User: A histidine near the end of a helix is the lone aromatic residue on one patch of bS20, a bacterial small ribosomal subunit protein. What would a nanobody need to bind there?

The target: MAKSKSAIKRHKQSLKRRTRNRHVRSSVRSAIKEVRSALENRNTEEAGKVLSKAASVISRAGSKGVVHRKTVARKVARLSRAVHKAAPGSA

The starting nanobody: QVQLQESGGGLVQPGGSLRLSCAASGSISSFIDIGWYRQAPGKQRELVAAIVNIGGTDYADSVKGRFTISRDNAKNTVYLQMNSLKPEDTAVYYCTALSKTDYRSYWGQGTQVTVSS

Modelled complex:
């Protein structure tokens, strides 16, 4: 019994998507780690810069469908809250 | 440099509603996030709601389902719609934003919300 042409296509696309998703998730974890590291150093300006880069990485993960858009937004919002907590009244 | 101006606070009865506004001196798209914290007398500041530039929101558990944060990019304004208000919501509400141009947090002067009979 031969597999259909569409079943083979769906399998190949699934494998490709899994490989991309793993790479993208690794990038998201690395970006979050950078924000946490800057906060541990109590450098709020650096944390804000790294947060901006992390927001870009996480947003792209959402656009690629690796992370749901609401999850993307929540992760960015929570990272931003951590930065705000560390630097009340800057200026 | 960056200025945030709150408005819309006041005295309201339990179960009532208020809408807070936060007007920014520049485009709100130049912030990573913008949102609301509150501080009751003798308490620490706590998150109420935040909206990030990409449209996501985060709420304190105590206000979920009652408060809604939104924005109007054309007016450079963020709103907090507060429904079903309780005496526990009494606090000074501060607008705050994290700038993506200088990576600093900015705070408004605060607006008083009082929920009392």
């Amino acid at each position: 019994m031969a597999k259909s042409k569409s079943a083979i296509k769906r399998h190949k696309q699934s494998l490709k998507r899994r490989t991309r998703n793993r790479h993208v998730r690794s990038s998201v974890r690395s970006a979050i780690k950078e924000v946490r590291s800057a906060l541990e150093n109590r450098n709020t300006e650096e944390a804000g810069k790294v947060l901006s880069k992390a927001a870009s990485v996480i947003s792209r993960a959402g656009s690629k469908g690796v992370v749901h858009r609401k999850t993307v937004a929540r992760k960015v919002a929570r990272l931003s809250r951590a930065v705000h907590k560390a630097a009340p009244g800057s200026a | 440099q960056v200025q945030l101006q709150e408005s819309g606070g006041g005295l309201v009865q339990p179960g009532g509603s208020l809408r807070l506004s936060c007007a920014a001196s520049g485009s709100i798209s130049s912030f990573i996030d913008i949102g609301w914290y509150r501080q009751a007398p003798g308490k620490q500041r706590e998150l109420v709601a935040a909206i990030v530039n990409i449209g996501g929101t985060d709420y304190a558990d105590s206000v979920k389902g009652r408060f809604t944060i939104s924005r109007d990019n054309a007016k450079n304004t963020v709103y907090l719609q507060m429904n079903s208000l309780k005496p526990e919501d009494t606090a000074v509400y501060y607008c705050t934003a994290l700038s993506k141009t200088d990576y600093r947090s900015y705070w408004g002067q605060g607006t008083q919300v009082t929920v009392s009979s």

Advisor: That histidine, His84, offers both a flat ring and hydrogen bonding. All structures and binding outcomes here are computed predictions, with no laboratory measurement behind them. Numbering runs sequentially along each chain, without an antibody scheme. Each trial edits the best binder so far, the incumbent.

User: The first trial is Thr96→Pro, in the binder's CDR3. The starting design has no reliable placement, so the threonine has no known partner. What happens?

Advisor: The variant is predicted to bind better and becomes the incumbent. Pro96 rests against the target's His84. Its rigid ring may steady the base of the loop.

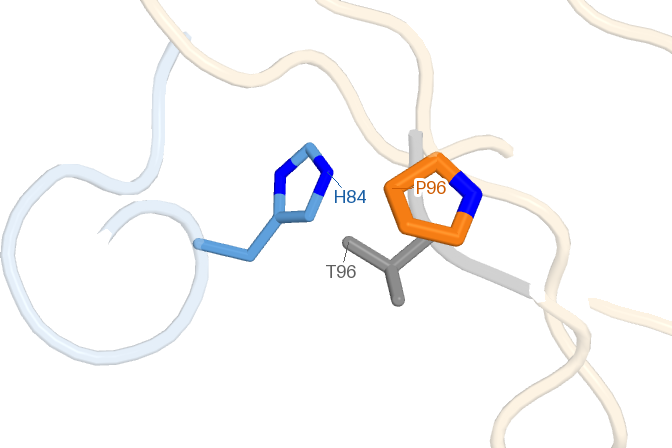
Thr96→Pro beside His84, with the old side chain gray, the new one orange and target residues blue. The close-ups each come from a single predicted structure, whose polar contacts are dashed; the text follows the consensus of the predictions, so the two can differ.

User: Asp58 in CDR2 lies against the target's Ala73 and Arg74. What about Asp58→Tyr?

Advisor: The prediction is about level, so the incumbent stays. Tyrosine keeps both partners and adds Ala77, while the binder's Leu98 reaches Val83. However, binder residues Ile32, Tyr37 and Ile54 lose the target's Ala55, Arg81 and Gly62, respectively. Gains and losses may cancel.

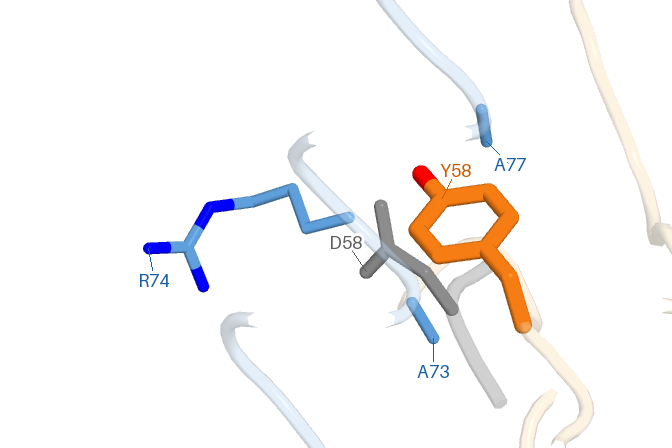
Asp58→Tyr with target residues Ala73, Arg74 and Ala77.

User: Ser105 in CDR3 touches the target's His84 and hydrogen-bonds to it. How does Ser105→Lys fare?

Advisor: It comes out behind in the prediction, with no dependable placement. A long, charged side chain probably cannot reproduce serine's close approach to the ring.

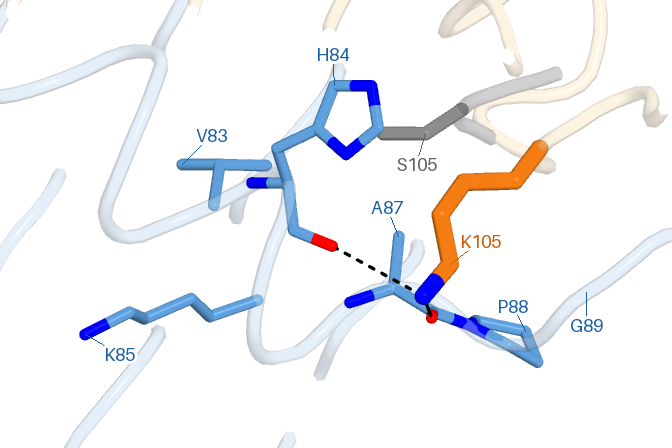
Ser105→Lys near target residues Val83, His84 and Lys85.

User: Now Ser105→Phe with Ile32→Val. The serine bonds to His84, and Ile32 in CDR1 meets the target's Ser52 and Ala55.

Advisor: This pair is predicted to bind worse, and its position is uncertain. Phenylalanine adds bulk and removes a hydroxyl, while valine shortens a hydrophobic contact. Either could be responsible.

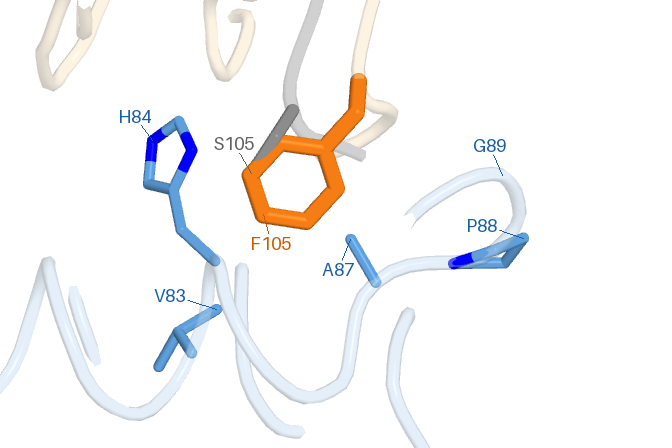
Ser105→Phe near target residues Val83, His84 and Ala87.

User: In CDR2, Gly56 grazes the target's Arg69 and Ala73, and Asp58 meets Ala73 and Arg74. What do Gly56→Tyr and Asp58→Gln do?

Advisor: They come out far behind in the prediction, without a settled arrangement. Tyrosine may be too large for glycine's space, though glutamine also removes a negative charge beside an arginine.

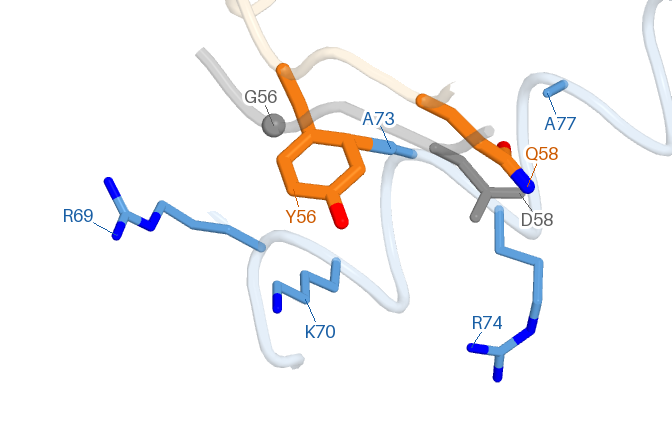
Gly56→Tyr and Asp58→Gln near target residues Arg69, Ala73 and Arg74.

User: And Asp58→Met with Arg104→Trp? The aspartate touches Ala73 and Arg74 on the target, while Arg104 in CDR3 has no consistent partner.

Advisor: The prediction puts this variant behind, with no trustworthy placement. Both edits trade a charge for a hydrophobic group, and their effects cannot be separated.

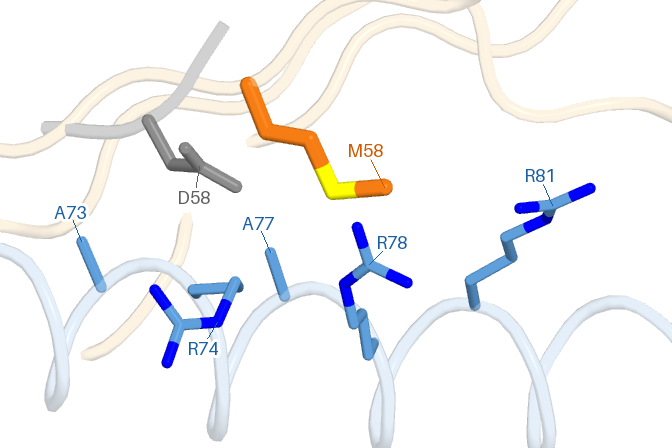
Asp58→Met near target residues Ala73, Arg74 and Ala77.

User: Tyr59 in CDR2 makes no lasting contact with the target. Does Tyr59→Trp matter?

Advisor: It is predicted to bind worse, and the binder no longer has a clear position. The contacts do not explain why.

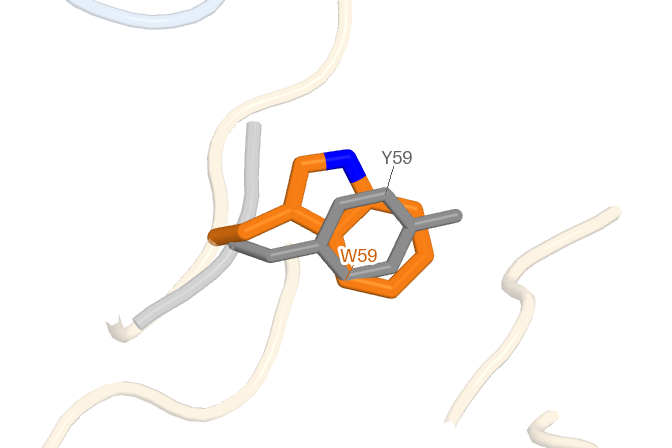
Tyr59→Trp laid onto the earlier design's pose, with no target residue close enough to draw.

User: What about Gly56→Ala, where the glycine just brushes the target's Arg69 and Ala73?

Advisor: Predicted binding is essentially unchanged, so the edit is not kept. Ala56 leans on Arg69, and the binder's Ile54 trades packing against that arginine for a hydrogen bond from its own backbone. The binder's Ile32 loses Ala55. A methyl group seems to fit, with little net benefit.

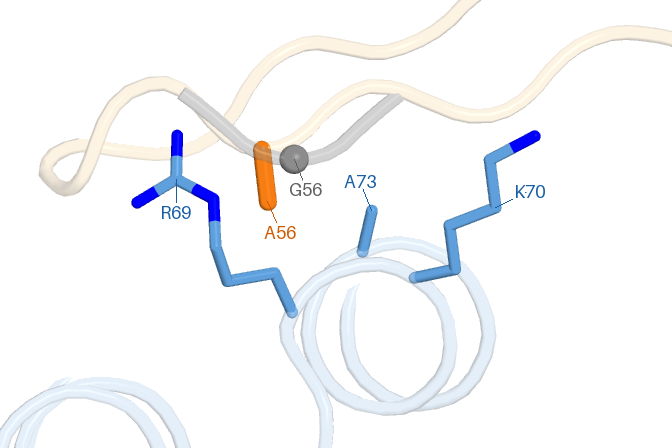
Gly56→Ala with target residues Arg69, Lys70 and Ala73.

User: Arg104→Glu reverses a charge at a CDR3 position with no steady target contact. What follows?

Advisor: The variant is predicted to bind far worse and has no reliable placement. No lost contact accounts for that. Repulsion from the target's nearby Glu45 is possible, as is a change in loop shape.

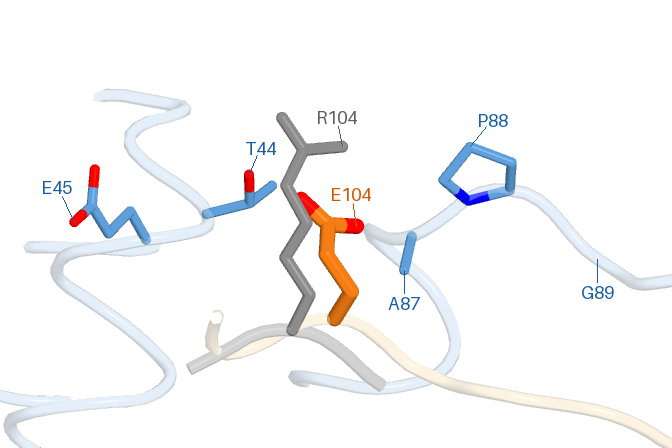
Arg104→Glu near target residues Glu45, Pro88 and Gly89.

User: Next come Ile32→Val and Leu98→Met. Ile32 touches the target's Ser52 and Ala55, and Leu98 in CDR3 sits against Gly48.

Advisor: Together they fall far behind in the prediction, leaving the complex ill-defined. A shorter side chain and a more flexible one might both loosen the fit against this helix, but neither is tested alone.

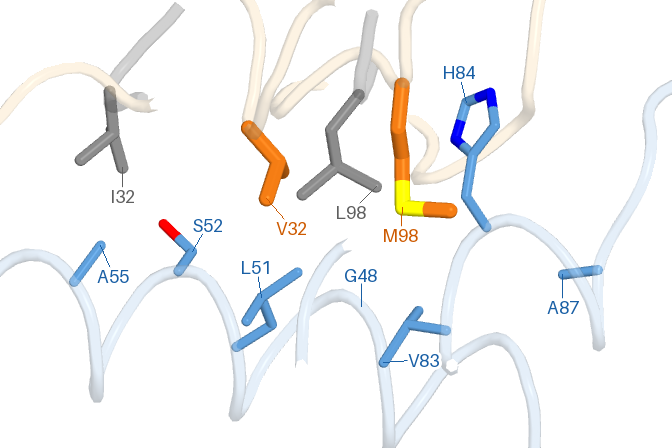
Ile32→Val and Leu98→Met near target residues Gly48, Ser52 and Ala55.

User: Suppose Gly56→Ala and Asp58→Tyr come together. The glycine skims the target's Arg69 and Ala73, and the aspartate contacts Ala73 and Arg74.

Advisor: The combination is predicted to bind better and becomes the incumbent, retaining Pro96. Ala56 meets Arg69, and Tyr58 covers Ala73, Arg74 and Ala77. The binder's Ile54 gains the backbone hydrogen bond to Arg69 but stops packing against it and Gly62, and Ile32 loses Ala55. Each edit alone is about neutral, so they appear to cooperate, perhaps by seating CDR2 along the helix.

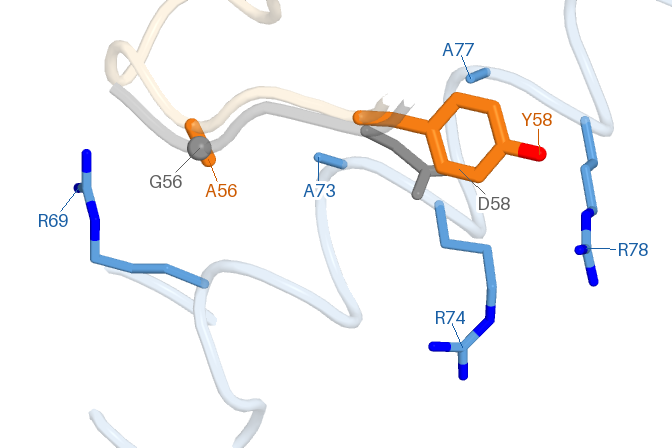
Gly56→Ala and Asp58→Tyr with target residues Arg69, Ala73, Arg74 and Ala77.

User: Tyr58 now spans the target's Ala73, Arg74 and Ala77, while Tyr103 in CDR3 covers Gly48, Lys49 and Ser52. How about Tyr58→Ile with Tyr103→His?

Advisor: Predicted binding is far worse, with no convincing placement. Isoleucine lacks a flat face, and histidine is smaller and more polar than tyrosine. Either might cover its helix less well.

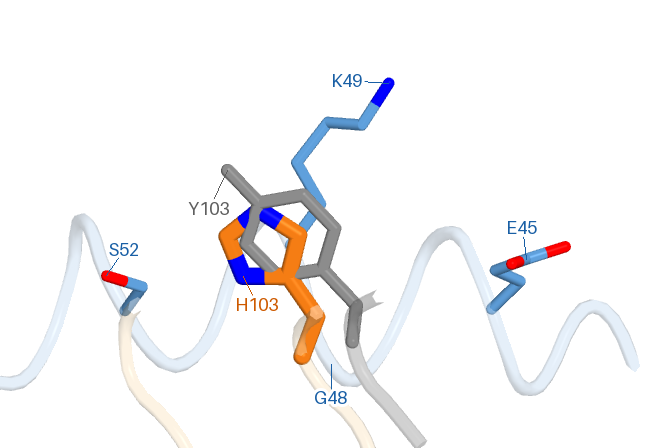
Tyr103→His with target residues Glu45, Gly48, Lys49 and Ser52.

User: With the same tyrosines and the same starting contacts, what about Tyr58→His and Tyr103→Phe?

Advisor: This variant roughly ties in the prediction, and the incumbent stays. His58 keeps the tyrosine's partners, while Phe103 holds the target's Gly48 and Lys49 but loses Ser52. That suggests the rings matter more than the hydroxyls.

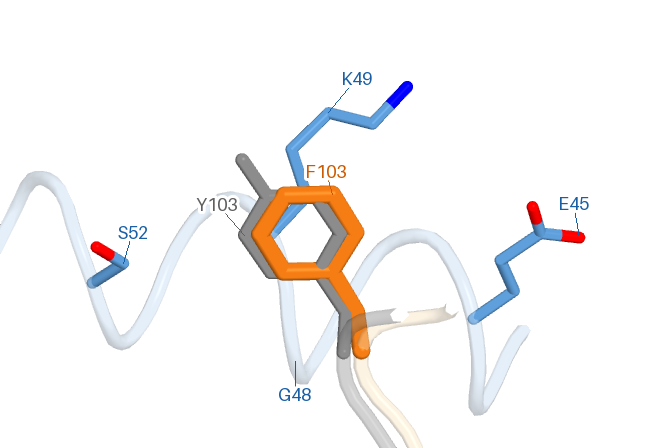
Tyr103→Phe with target residues Glu45, Gly48, Lys49 and Ser52.

User: In this incumbent, Ser105 touches and hydrogen-bonds to His84, and also forms backbone-to-backbone bonds with the target's Ala87 and Gly89. What does Ser105→Lys do here?

Advisor: It comes out far behind in the prediction, and its placement is unresolved. Lysine has the same backbone groups, but its bulk may keep them from reaching the target's tail.

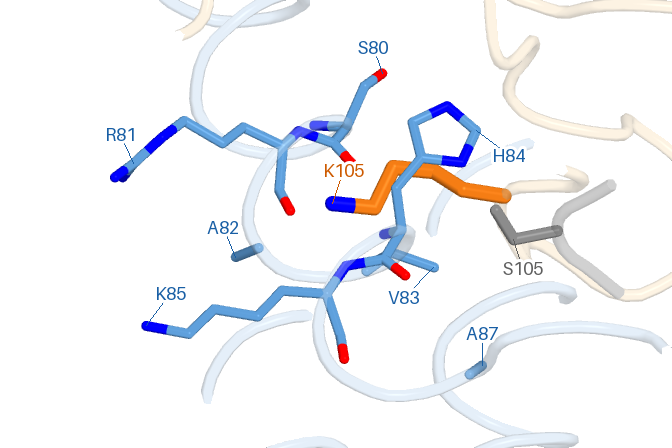
Ser105→Lys laid onto the earlier design's pose, near target residues Val83, His84 and Lys85.

User: Consider Tyr58→Trp with Tyr106→Asn. Tyr58 lies over the target's Ala73, Arg74 and Ala77, and Tyr106 in CDR3 has no regular partner.

Advisor: The pair is predicted to bind worse. Trp58 keeps the same partners and Asn106 gains none, but the binder's Tyr37 loses Arg81. The larger ring may nudge the binder, or Tyr106 may support its loop. The contacts do not decide it.

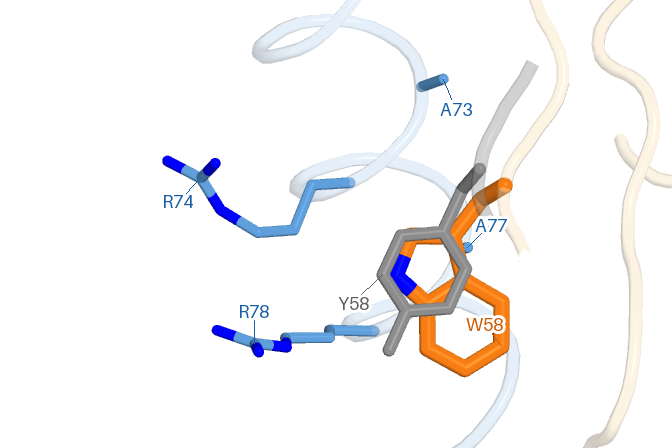
Tyr58→Trp with target residues Ala73, Arg74, Ala77 and Arg78.

User: What of Leu98→Tyr with Ser105→Phe? Leu98 nestles among the target's Gly48, Leu51 and Val83, and Ser105 bonds to His84, Ala87 and Gly89.

Advisor: The prediction places them far behind, with no clear binding arrangement. Large rings at both of these close contacts probably crowd the interface, though each one's share is unknown.

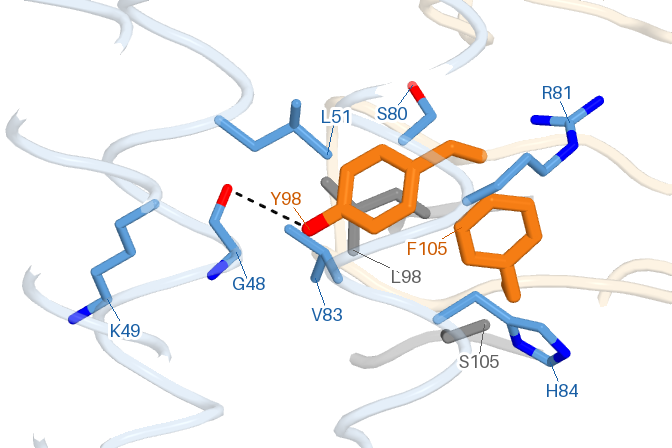
Leu98→Tyr and Ser105→Phe near target residues Gly48, Leu51, Val83 and His84.

User: Ser105→Thr keeps the hydroxyl at the position bonded to the target's His84, Ala87 and Gly89. How does it do?

Advisor: It is predicted to bind far worse, again without a dependable placement. A hydroxyl is apparently not enough. Threonine, lysine and phenylalanine are all larger than serine, so limited room is a plausible common cause.

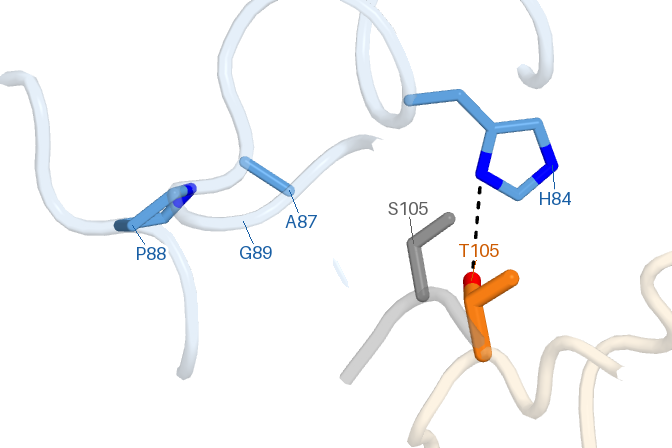
Ser105→Thr with target residues His84, Ala87, Pro88 and Gly89.

User: Now Tyr59→Trp with Pro96→Thr. Tyr59 has no stable target contact, and Pro96 rests on His84.

Advisor: This variant comes out ahead in the prediction and becomes the incumbent. The binder shifts on the target. Thr96 now touches and hydrogen-bonds to His84, as does Asp33 in CDR1. Trp59 bonds through its backbone to the target's Arg81, and Ile54 reaches Val76. The binder's Ile32 loses Ser52, and Tyr37 loses Arg81 and His84.

Threonine offers a hydroxyl that proline lacks, which may suit the new arrangement. Yet each edit goes against an earlier result, so the benefit seems to depend on context, and neither earns the credit alone.

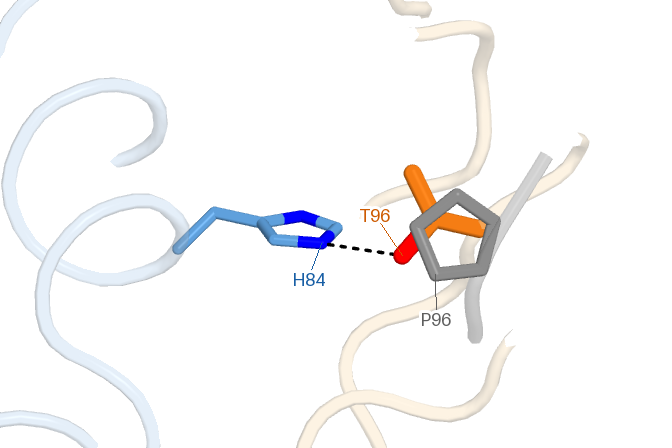
Pro96→Thr beside the target's His84, with the old binder laid onto the new pose.

User: Ala56 now touches the target's Ala73, and Trp59 has its backbone bond to Arg81. What happens with Ala56→Gly and Trp59→Tyr?

Advisor: Predicted binding is far worse, and the placement becomes uncertain. Glycine removes a methyl contact and frees the backbone. Tyrosine could make the same backbone bond, so any role for tryptophan may be indirect. The result suggests that Thr96 and Tyr58 need at least one of these two CDR2 residues.

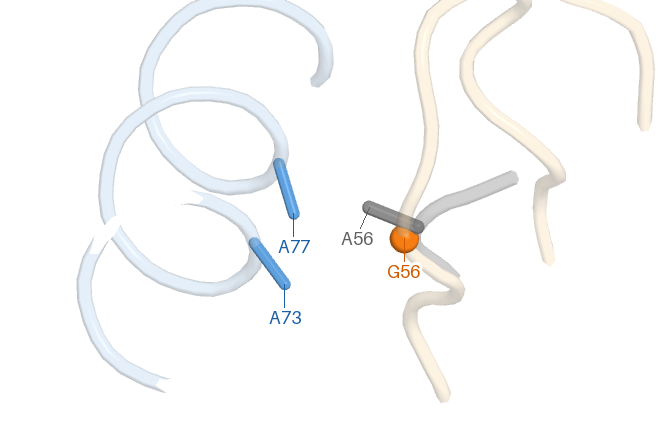
Ala56→Gly laid onto the earlier design's pose, near target residues Ala73 and Ala77.

User: Which design is best overall?

Advisor: The incumbent carrying Gly56→Ala, Asp58→Tyr and Tyr59→Trp, with the original Thr96 restored. It is predicted to bind far better than the start, with a confidently modelled interface.

Its sequence: QVQLQESGGGLVQPGGSLRLSCAASGSISSFIDIGWYRQAPGKQRELVAAIVNIGATYWADSVKGRFTISRDNAKNTVYLQMNSLKPEDTAVYYCTALSKTDYRSYWGQGTQVTVSS

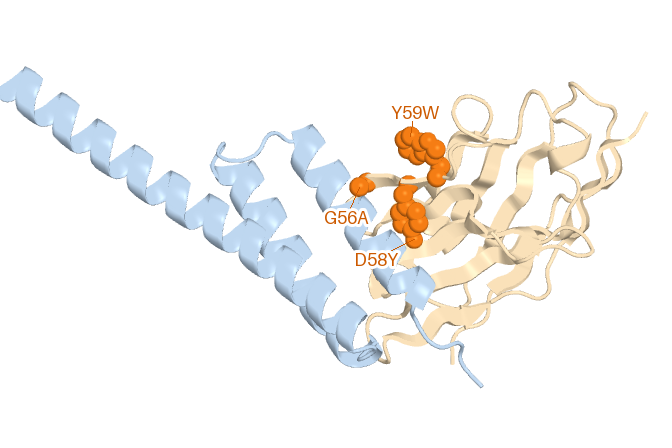
The final complex, with the target pale blue, the binder pale orange and side chains that differ from the start as orange spheres.

User: So what does this target want from a binder?

Advisor: The predictions favor surrounding His84 with short polar groups and a hydrophobic neighbor. The binder's Asp33 and Thr96 hydrogen-bond to it, with Asp33 also bonding to the target's Ser80, while Leu98 lies against His84 and Val83.

Along that helix, they favor a small residue at binder position 56, against Ala73, and a medium-sized ring at 58, over Ala77, Ser80 and Arg81. Tyrosine serves there, and histidine appears tolerated in the earlier arrangement. Ala56, Tyr58 and Trp59 are best carried together with Thr96. The binder's Leu47, Val52 and Ile54 add hydrophobic packing against Arg81, Ser80 and Val76, respectively.

On the neighboring helix, the binder's Ile32 meets Leu51, and Tyr103 covers Glu45, Gly48 and Lys49, a position where phenylalanine also appears tolerated. At the target's tail, the binder's Arg104 bonds to the backbone of Gly89, Ser105 pairs its backbone with Pro88 and Ser90, and Tyr106 rests on Ser90.

The clearest things to avoid are anything larger than serine at 105 and a negative charge at 104, although both are tested only before the binder shifts. Bulk at 56 or 98, valine at 32 and histidine at 103 are also disfavored, with less certainty because they appear only alongside other edits.